# Nanobody design against the ribosomal silencing factor RsfS

Target, RsfS from Alphaproteobacteria: MREYHQVILEIFVRKIFNLLKDAIINSLENDKALDVKVIDLRKKTFIADEMIIASGTSRRHIISMAEHIKENLHKRSVNVKIEGMKKSEWILIDCNNVIVNIFLPEIRSYYNLEKVWDFQIKDRIKNQENN

Starting nanobody, numbered sequentially rather than by an antibody scheme: DVQLVESGGGSVQAGGSLRLSCAASGRTIGFYVMAWFRQAPGKEREFVVAITPAFDDTSYADSVKGRFTISVDNAKDTVYLQMNSLKPEDTAVYYCAARYLFGRALDSYQYWGLGTQVTVSS

In silico complex, binder last:
Amino acid sequence: MREYHQVILEIFVRKIFNLLKDAIINSLENDKALDVKVIDLRKKTFIADEMIIASGTSRRHIISMAEHIKENLHKRSVNVKIEGMKKSEWILIDCNNVIVNIFLPEIRSYYNLEKVWDFQIKDRIKNQENN
Amino acid sequence: DVQLVESGGGSVQAGGSLRLSCAASGRTIGFYVMAWFRQAPGKEREFVVAITPAFDDTSYADSVKGRFTISVDNAKDTVYLQMNSLKPEDTAVYYCAARYLFGRALDSYQYWGLGTQVTVSS
Repeated sequence: MREYHQVILEIFVRKIFNLLKDAIINSLENDKALDVKVIDLRKKTFIADEMIIASGTSRRHIISMAEHIKENLHKRSVNVKIEGMKKSEWILIDCNNVIVNIFLPEIRSYYNLEKVWDFQIKDRIKNQENN
Repeated sequence: DVQLVESGGGSVQAGGSLRLSCAASGRTIGFYVMAWFRQAPGKEREFVVAITPAFDDTSYADSVKGRFTISVDNAKDTVYLQMNSLKPEDTAVYYCAARYLFGRALDSYQYWGLGTQVTVSS
């Protein structure tokens, strides 16, 4: 049986996590990001809790969105790792438990990250049925 | 949940060339850092080269710079290692490996092929 203090701590940690996700989404919306999608990874993989996927209209636009997210998270003392700035076709922002992906639309369609995670549900259902 | 299959190993004289392939299935290689490692008999496994297919970033061990070239075919989810100017000390089993590009397990490779033998004779 879990202690009452443990449950309260877990609720508090979840609330802080949601505030971080909300800050990222608000930053993307303020920058007029296109087609913002959030994928819950917690039941699909251990590598992260959530994936955020968005599109921009140009290389400069997606660079600006990534820089604004970095600035907004720095204000919250959150360290991030950014990949893909050189090519500026897919920018990945690793916020540890939240992974942000900002694409040019053609590149987003090529990688199709949304579809990859949808198929993971099918594999888990098969494993449950076999057990 | 990527499966990796190496091919292209064999025997060659010193100074020769070989091209290794690593075919991935299950997930697009764009989600991974893809790497080659090698292990000679009685020695520890050592890093050779890595690439991030999505960002086209490469990193080579000093011992192979200028002789080995890594490349990718993203449409086929396949990584290639062109090995030129081969030396007897390049003799090893070569392993294809993958780790996630992001997230909690950045420091270790989670997925490994079974390896392909490369033998370079004097």

Every structure and binding outcome here is computed, not measured.

## CDR2 and CDR3 at the target's strands and loops

Problem 1. Are the nanobody mutations D57E and R104E together predicted to be good or bad for binding?

Solution. Very bad, and the variant has no reliable pose. In the starting design, our baseline, CDR3's Arg104 forms a salt bridge with target Asp49, which glutamate would probably repel. CDR2's Asp57 pairs with target Lys86 but lies near the acidic Glu83, a conflict that Glu57 would not remove.

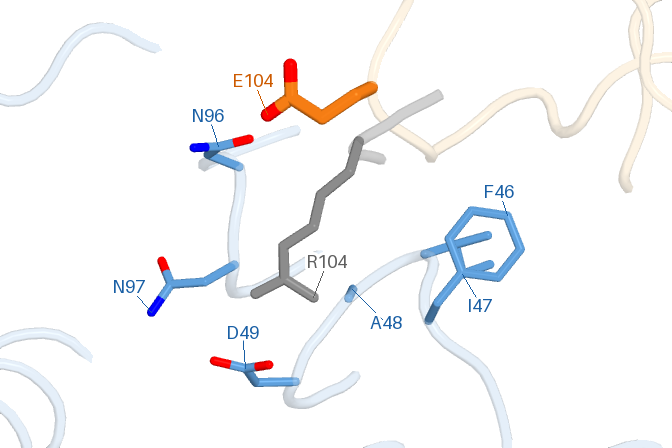
R104E laid onto the earlier pose near target Phe46, Ile47 and Asp49, with the old side chain gray, the new one orange and target residues blue. Dashes in these pictures mark polar contacts in a single prediction; the discussion ignores those that don't recur across predictions.

Problem 2. How do F102K and G103W, both in CDR3, affect predicted affinity?

Solution. It decreases, and the pose becomes uncertain. The binder's Phe102 lies against target Ile47, Met51, Leu92 and Ile99, a greasy surface that probably suits a charged lysine poorly. Gly103 makes a backbone hydrogen bond to target Asp94, which tryptophan might disturb.

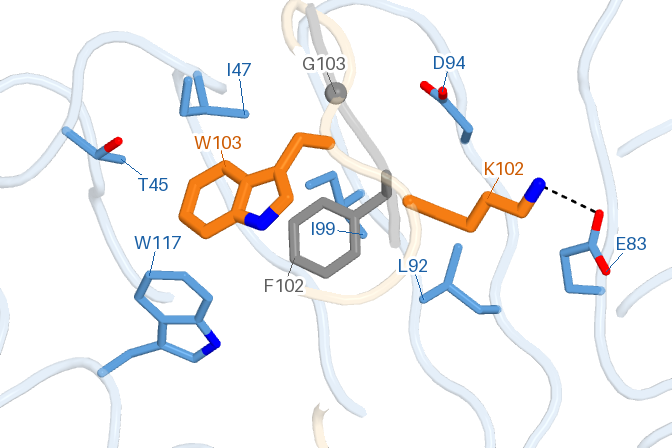
F102K and G103W near target Ile47, Leu92, Asp94 and Ile99.

Problem 3. Which is predicted to bind more tightly, the baseline or a variant with F55Y and G103N?

Solution. The baseline, by far. Its CDR2 residue Phe55 rests on target Glu83, Gly84, Trp90 and Leu92, where an added hydroxyl may not fit. Asparagine at 103 could also upset CDR3, but the variant cannot be placed reliably enough to tell.

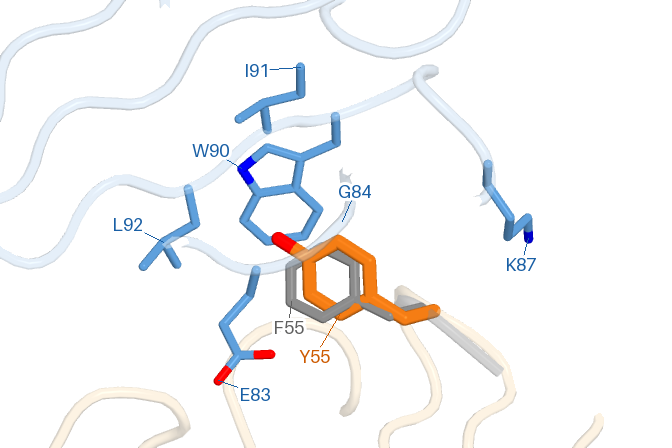
F55Y laid onto the earlier pose near target Glu83, Gly84, Trp90 and Leu92.

## CDR1 and its neighbouring loops

Problem 4. What do F31L and T52K do to predicted affinity?

Solution. They raise it, and both enter the baseline. In CDR2, Thr52 has no consistent partner, whereas Lys52 forms a salt bridge with target Glu83. In CDR1, Leu31 keeps the phenylalanine's contact with target Val116 but loses Leu113. The new charge pair is a plausible cause, though it is not tested alone.

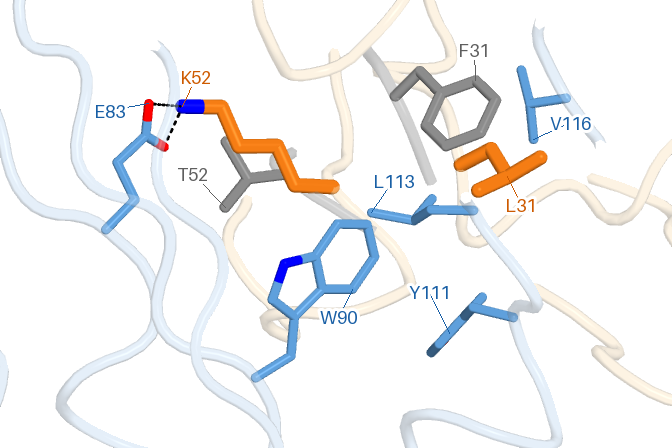
F31L and T52K with target Glu83, Leu113 and Val116.

Problem 5. Are G30V and Y100D expected to help or harm binding?

Solution. They harm it. CDR1's Val30 presses on target Trp90 and Tyr111, which glycine only grazes. CDR3's Tyr100 touches target Ile47 and hydrogen-bonds to Gln120, but aspartate keeps little of this, and the binder's Arg104 loses its bridge to Asp49. Either mutation could be responsible.

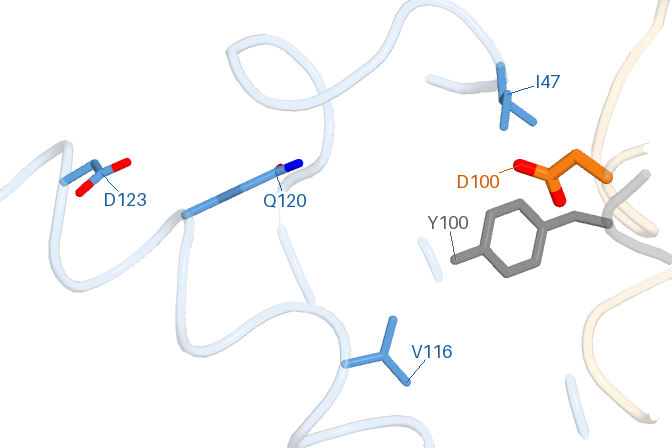
Y100D near target Ile47, Val116 and Gln120.

## CDR3 beside target Ile47 and Trp90

Problem 6. What effect does G103L have on modelled affinity?

Solution. Affinity increases, so the baseline gains Leu103. Like glycine, it only brushes target Ile47, suggesting an indirect benefit as CDR3 resettles. The binder's Phe102 reaches target Leu113, while Arg104 gives up the Asp49 bridge and hydrogen-bonds to the backbones of target Ile47 and Asn96.

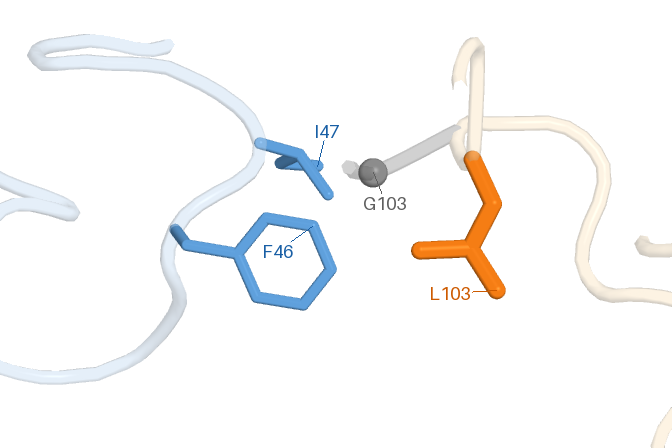
G103L near target Phe46 and Ile47, with the old binder laid onto the new pose.

Problem 7. Does the baseline or a variant with L101I and S108Q bind more tightly in the prediction?

Solution. The variant does, and both CDR3 mutations are kept. Ile101 lies against target Trp90 just as leucine does, position 108 stays off the target, and the binder's Arg104 loses a hydrogen bond to target Ile47. The contacts do not explain the gain.

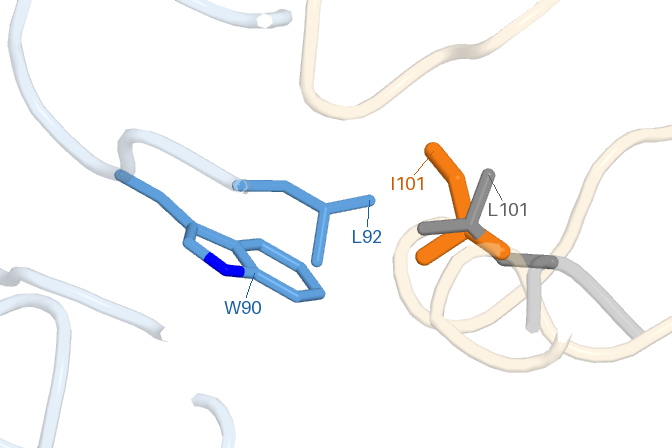
L101I beside target Trp90 and Leu92.

Problem 8. What happens to computed affinity with D56E and L103Y?

Solution. It falls. CDR2's Glu56 trades a backbone hydrogen bond to target Lys86 for a salt bridge with Lys87. The binder's Leu103, which now touches both Ile47 and Trp117 of the target, keeps only Ile47 as tyrosine. A new salt bridge evidently does not guarantee a better design.

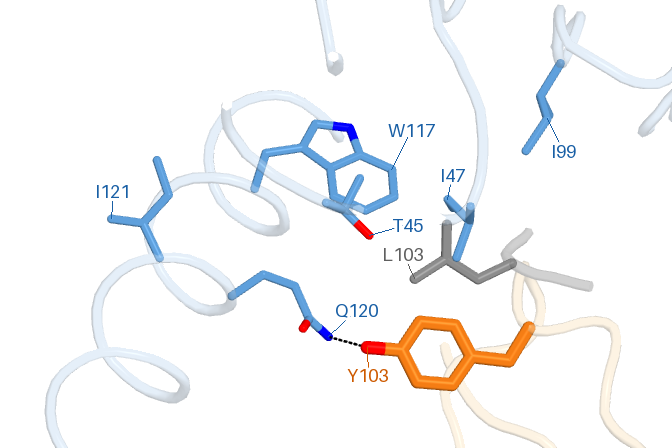
L103Y near target Ile47 and Trp117.

## CDR1 at target Tyr110 and Tyr111

Problem 9. Is G30T good or bad for predicted binding?

Solution. Very bad. Threonine makes firmer contact than glycine with target Tyr111, but the binder's Thr28 loses that ring and its Tyr100 leaves target Ile121. A side chain at 30 may crowd CDR1, or the loop may need a backbone shape that favors glycine.

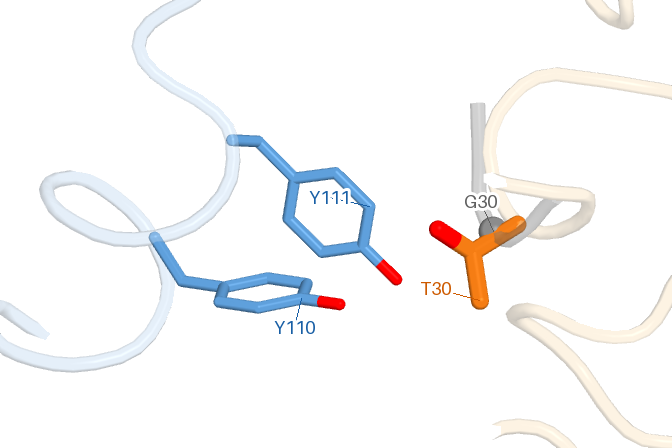
G30T beside target Tyr110 and Tyr111.

Problem 10. How do T28P and P53W change the expected affinity?

Solution. It increases, and both join the baseline. Pro28 contacts target Tyr110 as well as Tyr111, and proline's ring generally stacks well on aromatics. In CDR2, Trp53 makes a backbone hydrogen bond to target Lys87, which Pro53 scarcely reaches. The binder's Arg104 and Leu106 also settle on target Ile47, although Leu31 leaves Val116. This step cannot apportion the credit.

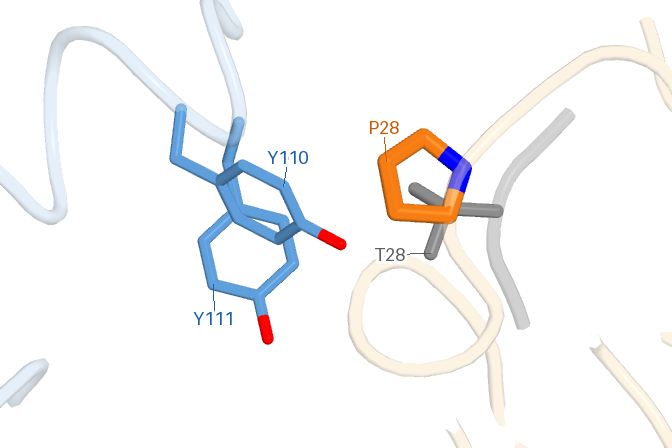
T28P against target Tyr110 and Tyr111.

## The hydrophobic centre and its rim

Problem 11. Which is the tighter predicted binder, the baseline or a variant with P28T and F102Y?

Solution. The baseline. Thr28 still touches both target tyrosines. The binder's Phe102 sits among target Met51, Trp90, Leu113, Val116 and Trp117, whereas Tyr102 shifts toward Ile47, Leu92 and Ile99 and hydrogen-bonds to Asn101. The hydroxyl may pull the ring from a better seat, but losing proline could also matter.

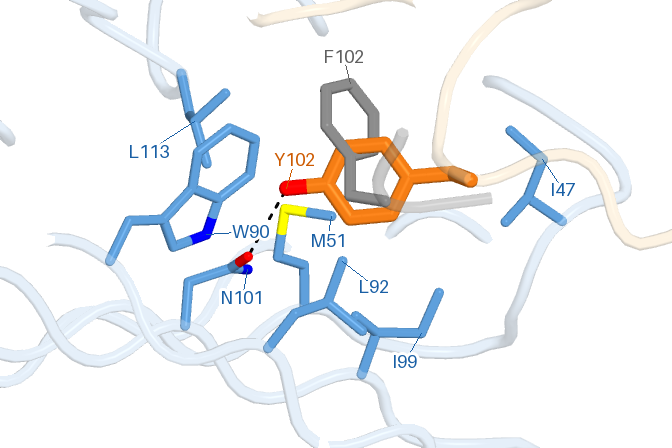
F102Y among target Met51, Trp90, Leu92, Asn101 and Leu113.

Problem 12. What do L31F and Y100P do to modelled affinity?

Solution. They leave it about unchanged, so the baseline stays. Binder residue 31 moves from target Tyr111 to Leu113 and Val116, while Pro100 gives up the tyrosine's contact with Val116. Either both positions are tolerant or the effects cancel.

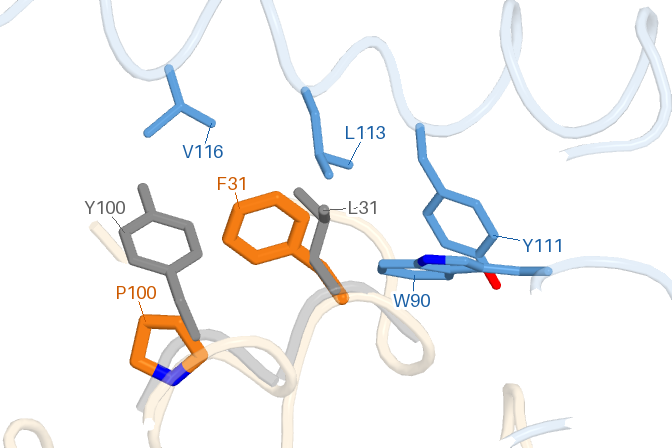
L31F and Y100P near target Tyr111, Leu113 and Val116.

Problem 13. Are G30Y and L103F predicted to be good or bad for binding?

Solution. Very bad. Tyr30 takes up contact with target Tyr111, while the binder's Pro28 and Leu31 both lose it. Phe103 keeps target Ile47 but exchanges Trp117 for Phe46. The CDR1 disruption resembles step 9, making position 30 the likelier cause.

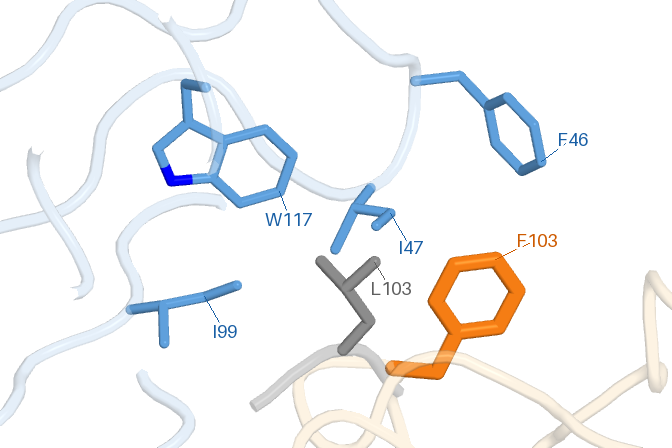
L103F near target Phe46, Ile47 and Trp117.

Problem 14. What is the effect of A54F and F102L on computed affinity?

Solution. It drops sharply. The smaller Leu102 keeps target Met51 and Leu113 and gains Leu92, but loses Trp90, Val116 and Trp117. Phe54 adds target Tyr111 to alanine's Trp90 contact, yet CDR2 loses its backbone hydrogen bonds to target Lys86 and Lys87. An underfilled pocket, a crowded CDR2 or both could explain this.

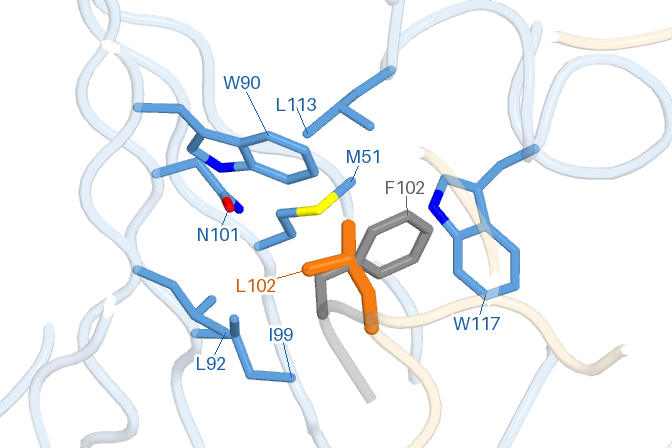
F102L among target Met51, Trp90, Leu92, Leu113 and Trp117.

Problem 15. Which is expected to bind more tightly, the G30S variant or the baseline?

Solution. The baseline, by a wide margin. Serine, like glycine, only skims target Trp90 and Tyr111, yet the binder's Pro28 loses Tyr111 and its Phe102 loses Val116. Every step that replaces Gly30 fares worse, even with this small side chain, which suggests that glycine's backbone freedom matters.

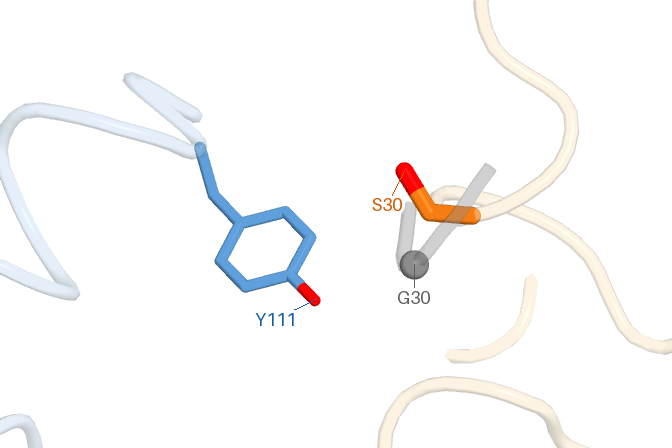
G30S beside target Tyr111.

Problem 16. What does L103Y alone do to predicted affinity?

Solution. It leaves it about the same, and the baseline keeps leucine. Tyrosine again holds target Ile47 and loses Trp117, a contact that seems dispensable. This points to D56E, or the combination, as the trouble in step 8, though the baseline has changed since then.

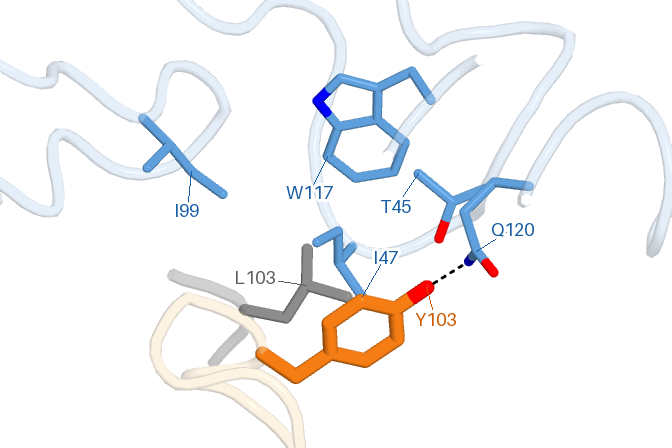
L103Y near target Ile47, Ile99 and Trp117.

## The interface as a whole

The best design is the baseline from step 10, carrying T28P, F31L, T52K, P53W, L101I, G103L and S108Q. It has a confidently modelled interface and is predicted to bind far better than the start.

Its sequence: DVQLVESGGGSVQAGGSLRLSCAASGRPIGLYVMAWFRQAPGKEREFVVAIKWAFDDTSYADSVKGRFTISVDNAKDTVYLQMNSLKPEDTAVYYCAARYIFLRALDQYQYWGLGTQVTVSS

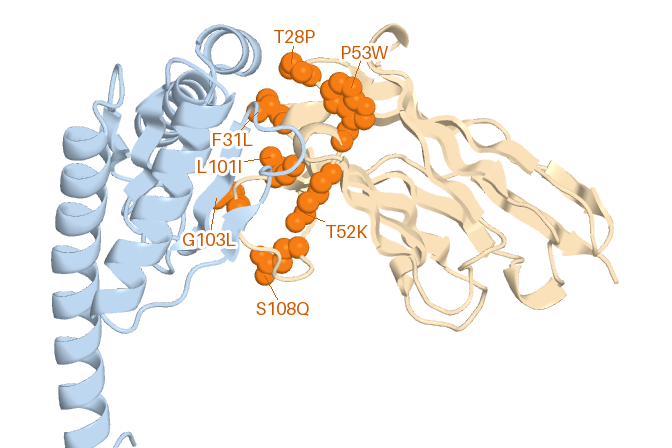
The final complex, with the target pale blue, the binder pale orange and side chains that differ from the start as orange spheres.

The predictions favor a hydrophobic centre, with the binder's Phe102 among target Met51, Trp90, Leu113, Val116 and Trp117. Variants with lysine, tyrosine or leucine there all fare worse, though each carries a second mutation. Beside it, they favor the binder's Ile101 on target Trp90 and leucine over glycine at 103, near target Ile47, where tyrosine is also tolerated. The binder's Arg104 pairs with target Asp94 and hydrogen-bonds to the backbones of Ile47 and Asn96, so an acid looks unsuitable there.

In CDR2, the favored design has a small Ala54 and an aromatic Phe55 on target Trp90, a positive Lys52 facing Glu83, and backbone hydrogen bonds from Trp53 and Asp56 to target Lys87 and Lys86. In CDR1, it has Pro28 against target Tyr110 and Tyr111. Above all, the predictions favor keeping glycine at binder position 30 and avoiding side chains that gain a contact by displacing their neighbours.